User: The target is an HTH luxR-type domain-containing protein from Parabacteroides.

Target sequence: MDNILKNKLRERVLWFWGFFGSKRDKVAYISTEEWPYIERWTNYIFDDFLVRLSKHYPNLSHNDLRICCLIKLKVDRLHIASLMGISPSSVSTCKFRIKKKIDAGNVNKILNHMSLESYLLTF

Starting minibinder: LREMEKATEKVVRELEGIIRGLRRKLASGSGDPAIIREQLRIAEEMLRFFRSLLRKIRRQRREAERRRQ

The predicted pose of the binder on its target:
């Protein structure tokens, strides 16, 4: 029962953001009041993803975790920028910084062999 | 924007249905009520998020349509 609901919600959310990413229209940013909701239900459907990520990589900032949250949800770069209220170049800079922080925490330098997006989707 | 609105509406309706089903389970005593209450809390938080997103999309669509009038 619990796994069935999680899988249904996971599939719907990934479908939604995949469809959303096919559109060029921008949407207003996620507000301060909305961030706790998206973070909590992301943790639920992805087995405490943000909790596990922050524990494994304690040097990730609050904004780093928010970007990782949107990446896990398969939000594309332009919509991450829109939802975060920052420029697309700022998203790219933040993703580069996150990649460096994760590599610093790994002896295998796993992000030399896979993208940040692919790593987070399997995390 | 209209396609994004429809996709968001679809998610909202599905969440509303999920919540109704969970409330029925809780009322009937079916299943573990602690698990069902947690599932309800999460589904309600998801619904609040997607309803808020839908309002933003609708506002943007109405503004675009006003520019054409």
């Amino acid at each position: 029962m619990d796994n069935i609901l999680k899988n249904k919600l996971r599939e719907r959310v990934l479908w939604f953001w995949g469809f959303f990413g096919s559109k060029r229209d921008k949407v207003a940013y996620i507000s301060t009041e909305e961030w706790p909701y998206i973070e909590r239900w992301t943790n639920y459907i992805f087995d405490d993803f943000l909790v596990r990520l922050s524990k494994h990589y304690p040097n990730l900032s609050h904004n780093d975790l928010r970007i990782c949250c949107l990446i896990k949800l398969k939000v594309d770069r332009l919509h991450i920028a829109s939802l975060m209220g920052i420029s697309p170049s700022s998203v790219s800079t933040c993703k580069f910084r996150i990649k460096k922080k994760i590599d610093a925490g790994n002896v295998n330098k796993i992000l030399n062999h896979m993208s940040l997006e692919s790593y987070l989707l399997t995390f | 924007l209209r396609e994004m609105e429809k996709a968001t509406e679809k998610v909202v309706r599905e969440l509303e249905g999920i919540i109704r089903g969970l409330r029925r389970k809780l009322a009937s005593g079916s299943g573990d009520p602690a698990i069902i209450r947690e599932q309800l809390r999460i589904a309600e938080e998801m619904l609040r998020f997607f309803r808020s997103l839908l309002r933003k999309i609708r506002r943007q669509r109405r503004e675009a349509e006003r520019r054409r009038q």

All structures and effects on binding here are computed predictions, not measurements.

Up, down or flat: how does V11R+F49I in the binder affect binding?

Model: Sharply down, by prediction. Binder Val11 originally rests against target Arg12 and Phe16, and binder Phe49 against target Trp17, Ile30, Ile38 and Trp41. The variant has no reliable placement. Putting a charge beside a nonpolar surface may be costly, but the mutations are not separated. The starting sequence remains the working design.

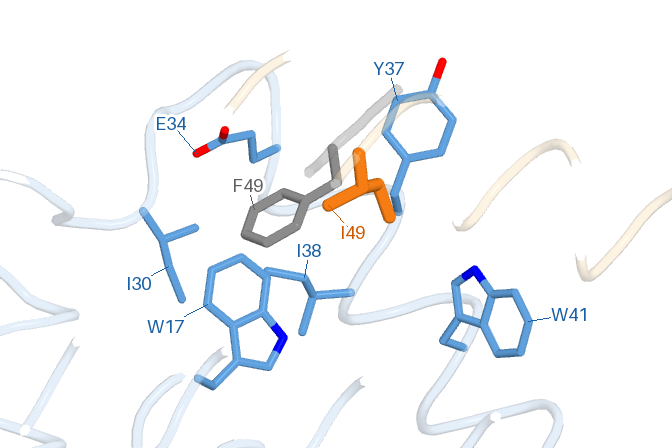
F49I beside target Trp17, Ile30, Ile38 and Trp41, with the old side chain gray, the new one orange and target residues blue. In every panel, a dashed line is a polar contact in that particular model; some don't hold up in repeat predictions, and the text doesn't count them.

User: Does A7E+T8M+F50L strengthen, weaken or preserve binding?

Model: Weakens it greatly, by this estimate. Binder Ala7 lies against target Trp15, Phe16 and Phe19, binder Thr8 grazes Phe16, and binder Phe50 meets target Phe16 and Trp41. No dependable complex emerges afterward. Glutamate may suit that aromatic patch poorly, though any of the mutations could contribute.

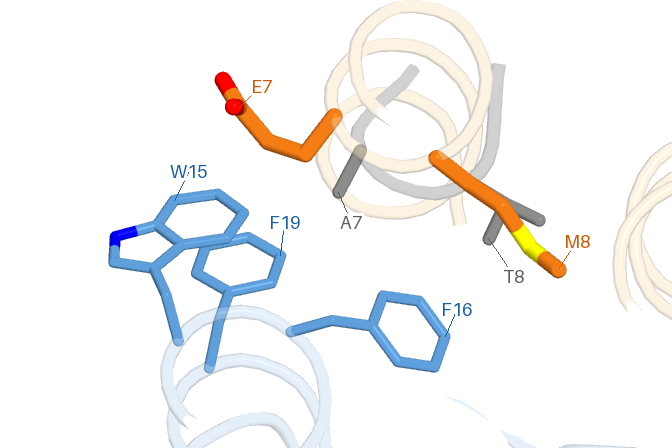
A7E and T8M near target Trp15, Phe16 and Phe19.

User: Does L1F+K25I make a better or a worse binder?

Model: Neither; predicted binding stays comparable. Binder Phe1 keeps leucine's backbone hydrogen bond to target Asp25, which needs no particular side chain. Binder position 25 loses only a glancing contact with target Met1. The working design stays unchanged, as it does after any tie.

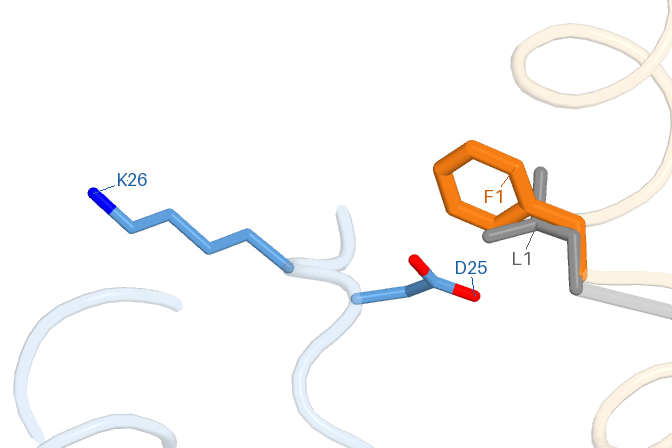
L1F beside target Asp25 and Lys26.

User: My colleague thinks I18Y+E38L binds more poorly than the working design. Is that true?

Model: No, modelled binding is comparable. Binder Tyr18 keeps isoleucine's contacts with target Leu5 and Lys8 and adds Leu9. Binder Leu38 brushes target Tyr44, where glutamate had no steady partner. The extra contact brings no evident gain.

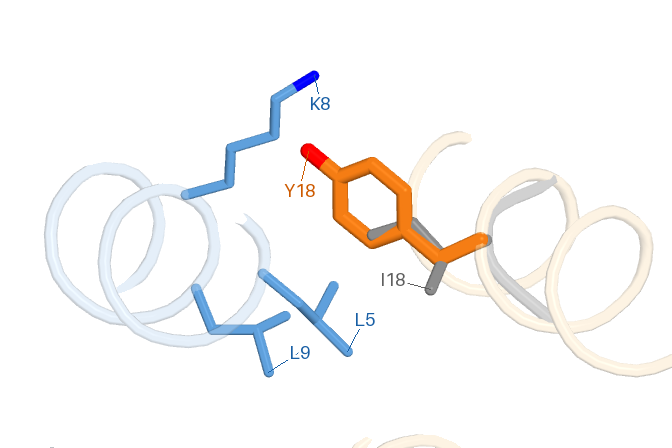
I18Y near target Leu5, Lys8 and Leu9.

User: Is K10E+V11F+R13E a stronger binder than the working design?

Model: Yes, it is predicted to be stronger, and it becomes the working design. In the binder's first helix, Phe11 keeps valine's contacts with target Arg12 and Phe16 and also reaches Val13. Binder Glu10 gives up lysine's contact with target Trp15 and just grazes Arg12, while binder position 13 stays off the interface.

Nearby, target Phe16 gains binder Thr8 as a partner and loses Ala7. The larger ring may fill the interface better, and the glutamates may complement the target's positive charges, but neither effect is isolated.

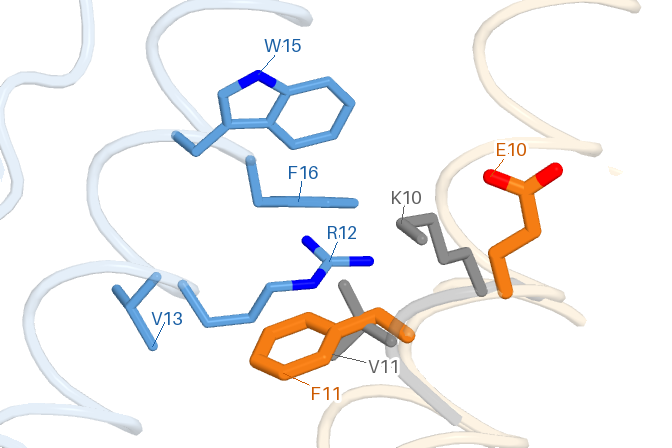
V11F and K10E beside target Arg12, Val13, Trp15 and Phe16.

User: Up, down or flat for F50K+S52A?

Model: Down, in the prediction. Binder Lys50 still meets target Phe16 but loses phenylalanine's contact with Trp41. Binder Ala52 lacks the hydroxyl that serine uses to hydrogen bond with target Glu34. Either loss could matter, as could placing a charge among aromatic rings.

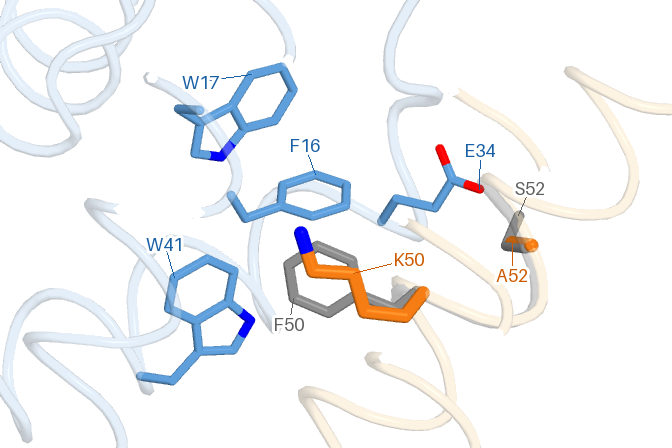
F50K and S52A near target Phe16, Trp17, Glu34 and Trp41.

User: What is your best estimate for R41E+I42M+L53F: is binding strengthened, weakened or preserved?

Model: Preserved, by this estimate. Binder Glu41 removes a positive charge near target Arg40 but finds no steady partner. Binder Met42 trades target Trp41 for Leu9 while keeping Tyr44, and binder Phe53 leaves target Phe16 for Trp17, Phe20 and Leu83. Gains and losses may cancel.

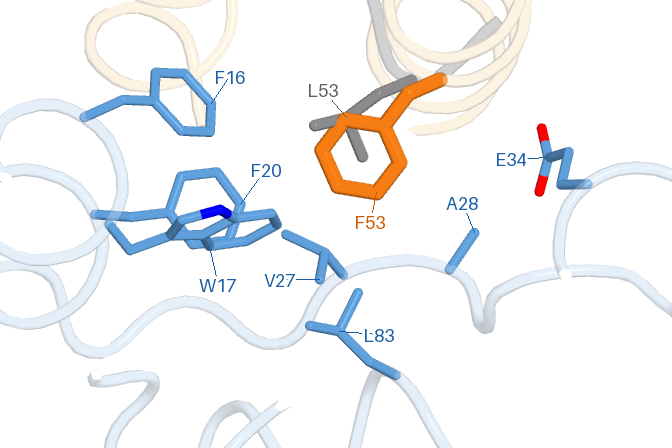
L53F among target Phe16, Trp17, Phe20 and Leu83.

User: Would E45K+M46Y+K56Y give a better or a worse binder?

Model: A far worse binder, as modelled, with no trustworthy bound arrangement. In the working design, binder Glu45 and Lys56 form salt bridges with target Arg40 and Glu34, respectively, and binder Met46 nestles against target Leu9 and Trp41. The mutations remove both charge pairings and add bulk, any of which might explain the drop.

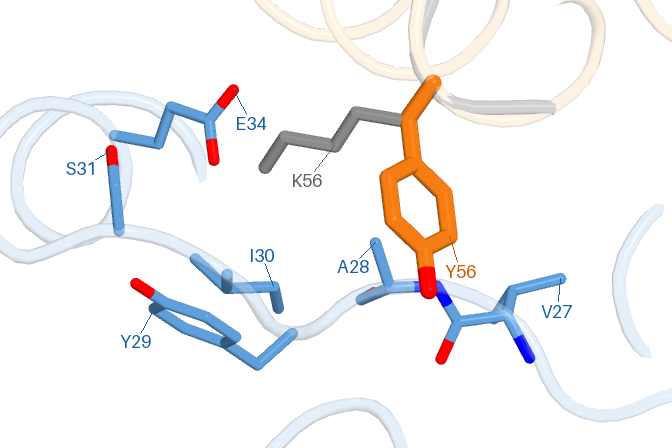
K56Y, with the variant laid onto the earlier design's pose, near target Ala28, Tyr29 and Glu34.

User: Is my colleague right that M4Q+I18L binds more poorly?

Model: No, computed binding is comparable. Binder Gln4 keeps methionine's contacts with target Phe20 and Lys23, loses Val27, and hydrogen bonds to the backbone of Phe20 and Asp25. Those bonds may offset the lost nonpolar contact. Binder Leu18 touches target Leu5 just as isoleucine does.

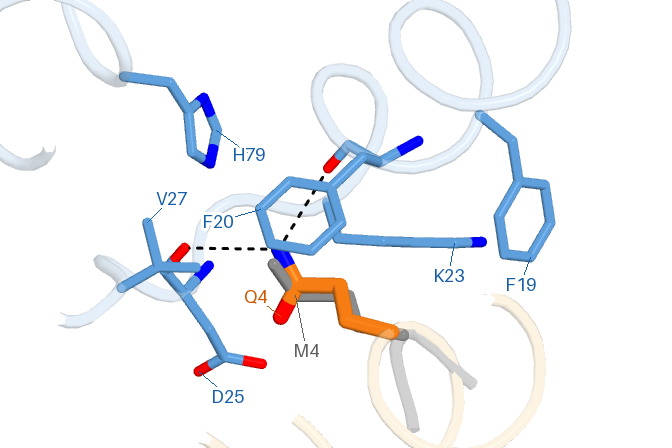
M4Q beside target Phe20, Lys23, Asp25 and Val27.

User: Is M4F+I18V+M46L stronger than the working design?

Model: No, it is predicted to be much weaker. Beforehand, binder Met4 touches target Phe20, Lys23, Asp25 and Val27, binder Ile18 meets target Leu5, and binder Met46 meets target Leu9 and Trp41. The variant cannot be placed reliably, so contacts leave the cause open. A rigid ring or branched chain may fit poorly where a flexible methionine sat.

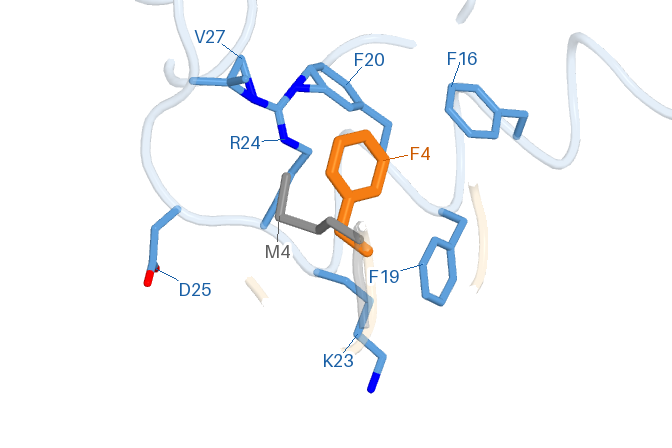
M4F near target Phe20, Lys23, Asp25 and Val27.

User: Does binding go up, go down or stay flat with F11Q+I42F+E45F?

Model: Down, as computed. Binder Gln11 gains a hydrogen bond to target Arg12 but loses Val13, and binder Glu14 loses its salt bridge to that arginine. Binder Phe42 exchanges target Trp41 for Arg40. Binder Phe45 reaches target Trp41 but cannot keep glutamate's salt bridge with Arg40. The lost pairings and packing plausibly outweigh the additions.

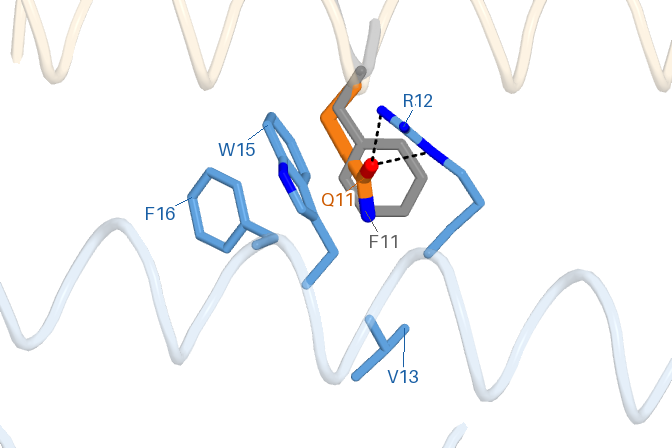
F11Q beside target Arg12, Val13 and Phe16.

User: Would you expect A7V+E45A to strengthen, weaken or preserve binding?

Model: Preserve it, by this estimate. Binder Val7 extends alanine's contact with target Phe19 to Trp15 and Phe16, although binder Phe11 loses Phe16. Binder Ala45 keeps target Tyr37 but gives up the salt bridge to Arg40. Either that bridge is dispensable or valine compensates.

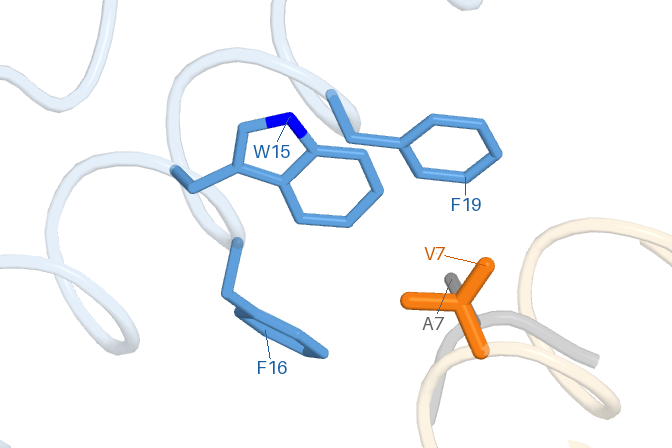
A7V near target Trp15, Phe16 and Phe19.

User: Is the binder better or worse with L1G+E45D?

Model: Better, by prediction, and this becomes the working design. Binder Gly1 keeps the backbone hydrogen bond to target Asp25 without leucine's packing. Binder Asp45 retains target Tyr37 and the salt bridge to Arg40, though the shorter chain no longer lies against that arginine. Elsewhere, binder Ile35 gains target Asp2 and binder Phe49 gains target Trp17, while other contacts disappear. The contacts do not clearly explain the improvement.

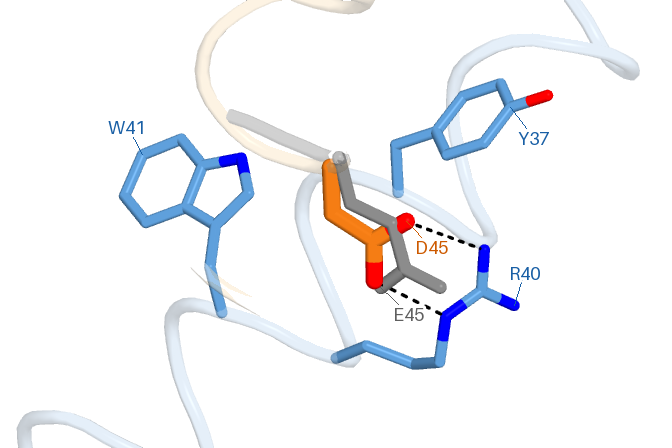
E45D beside target Tyr37, Arg40 and Trp41.

User: My colleague expects F11Q+I42W+S52K to bind more poorly. Do you agree?

Model: Yes, predicted binding is far poorer. Binder Gln11 keeps target Phe16 but loses Arg12 and Val13. Binder Trp42 adds target Arg40 to Trp41 and Tyr44, while binder Lys52 loses serine's hydrogen bond to target Glu34 and only skims Tyr37. Both variants containing F11Q fare worse, which suggests the ring matters, although neither tests it alone.

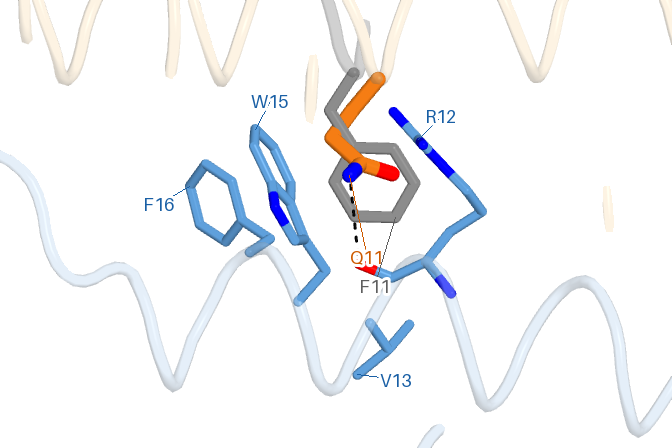
F11Q near target Arg12, Val13, Trp15 and Phe16.

User: Does M4I+E14F+F49I bind more strongly than the working design?

Model: Yes, more strongly as modelled, and all three mutations are carried forward. Binder Ile4 adds target Phe19 to methionine's contacts. Binder Phe14 gives up the salt bridge with target Arg12 and lies along Lys8, Leu9 and Arg12, whose hydrocarbon portions can support a ring. Binder Ile49 keeps target Ile38 but trades Trp17, Ile30 and Trp41 for Glu34 and Tyr37. Binder Met46 and Phe50 both gain target Val13.

No single mutation can take the credit. Since F49I is tolerated here, V11R looks the likelier cause of the first variant's drop, though the surrounding sequence differs.

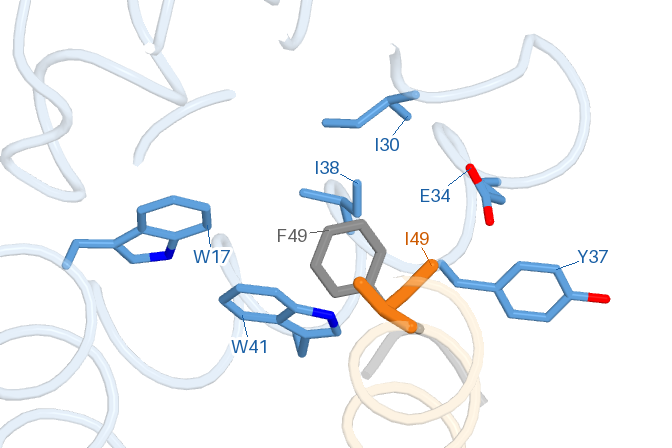
F49I among target Trp17, Ile30, Glu34, Tyr37, Ile38 and Trp41.

User: Up, down or flat with F11Y+D45H?

Model: Steeply down, by prediction. Binder Phe11 sits against target Arg12, Val13 and Phe16, and binder Asp45 pairs with target Arg40, but the variant has no convincing docked structure. Because an earlier variant tolerates alanine at binder position 45, losing the salt bridge alone seems an incomplete explanation. Burying tyrosine's hydroxyl or accommodating histidine may be costly.

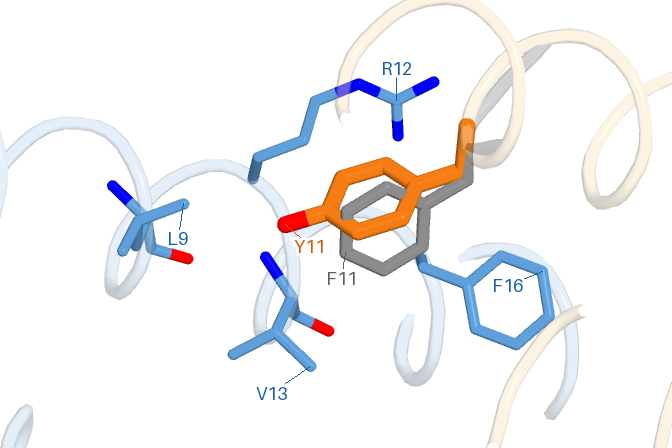
F11Y, with the variant laid onto the earlier design's pose, near target Leu9, Arg12, Val13 and Phe16.

User: Does E3W+I42V+K56T strengthen, weaken or preserve binding?

Model: Weakens it greatly, by this estimate. Binder Trp3 loses glutamate's contact with target Phe19 and its salt bridge to Lys23. Binder Thr56 only grazes target Ala28, losing lysine's salt bridge to Glu34 and hydrogen bond to the Tyr29 backbone. Binder Val42 still meets target Trp41 and Tyr44, though binder Phe50 loses Trp41. The missing polar links are a plausible cause.

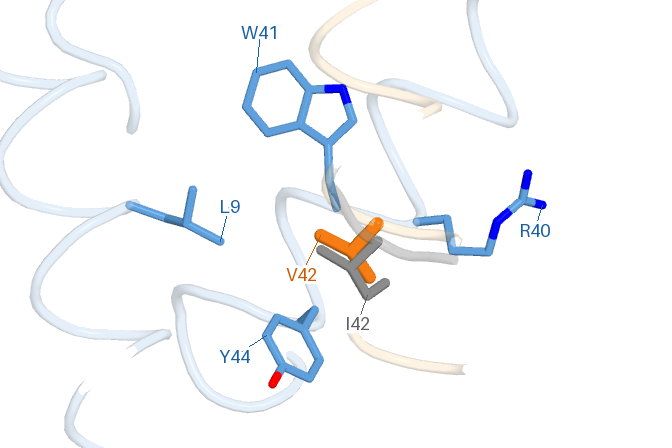
I42V beside target Leu9, Arg40, Trp41 and Tyr44.

User: Which design is best overall?

Model: The working design carrying L1G+M4I+K10E+V11F+R13E+E14F+E45D+F49I. It is predicted to bind far better than the start, and its interface is modelled with confidence.

Final sequence: GREIEKATEEFVEFLEGIIRGLRRKLASGSGDPAIIREQLRIAEDMLRIFRSLLRKIRRQRREAERRRQ

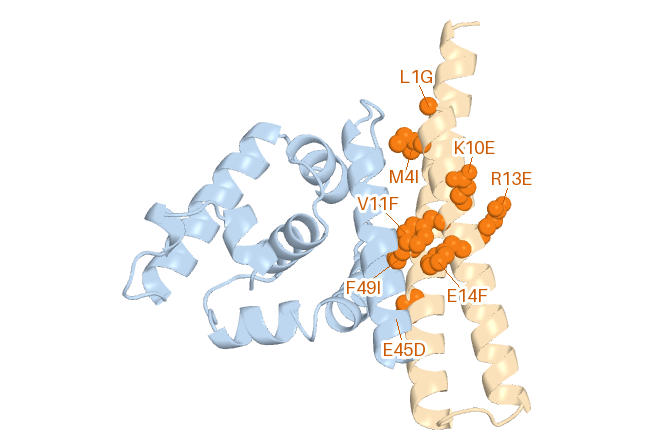
The whole final complex, with the target pale blue, the binder pale orange and side chains that differ from the start as orange spheres.

User: What does this target want from a binder?

Model: The predictions favor a nonpolar core spread across both binder helices. On the first, Phe11 and Phe14 cover the target helix from Lys8 to Phe16, and binder Ile4 meets target Phe19 and Phe20. On the second, binder Ile42, Met46 and Phe50 surround target Trp41, while binder Ile49 meets target Tyr37 and Ile38.

Around that core, they favor complementary polar groups: binder Glu3 for target Lys23, binder Ser52 and Lys56 for target Glu34, and binder Asp45 for target Arg40, although that last pairing may be dispensable.

They argue against arginine, glutamine or tyrosine at binder position 11, charges at 7 or 50, and replacing Met46, Ser52 or Lys56. These cautions are inferences from combined mutations. Extra contact alone, as at binder positions 18 and 53, does not ensure stronger predicted binding.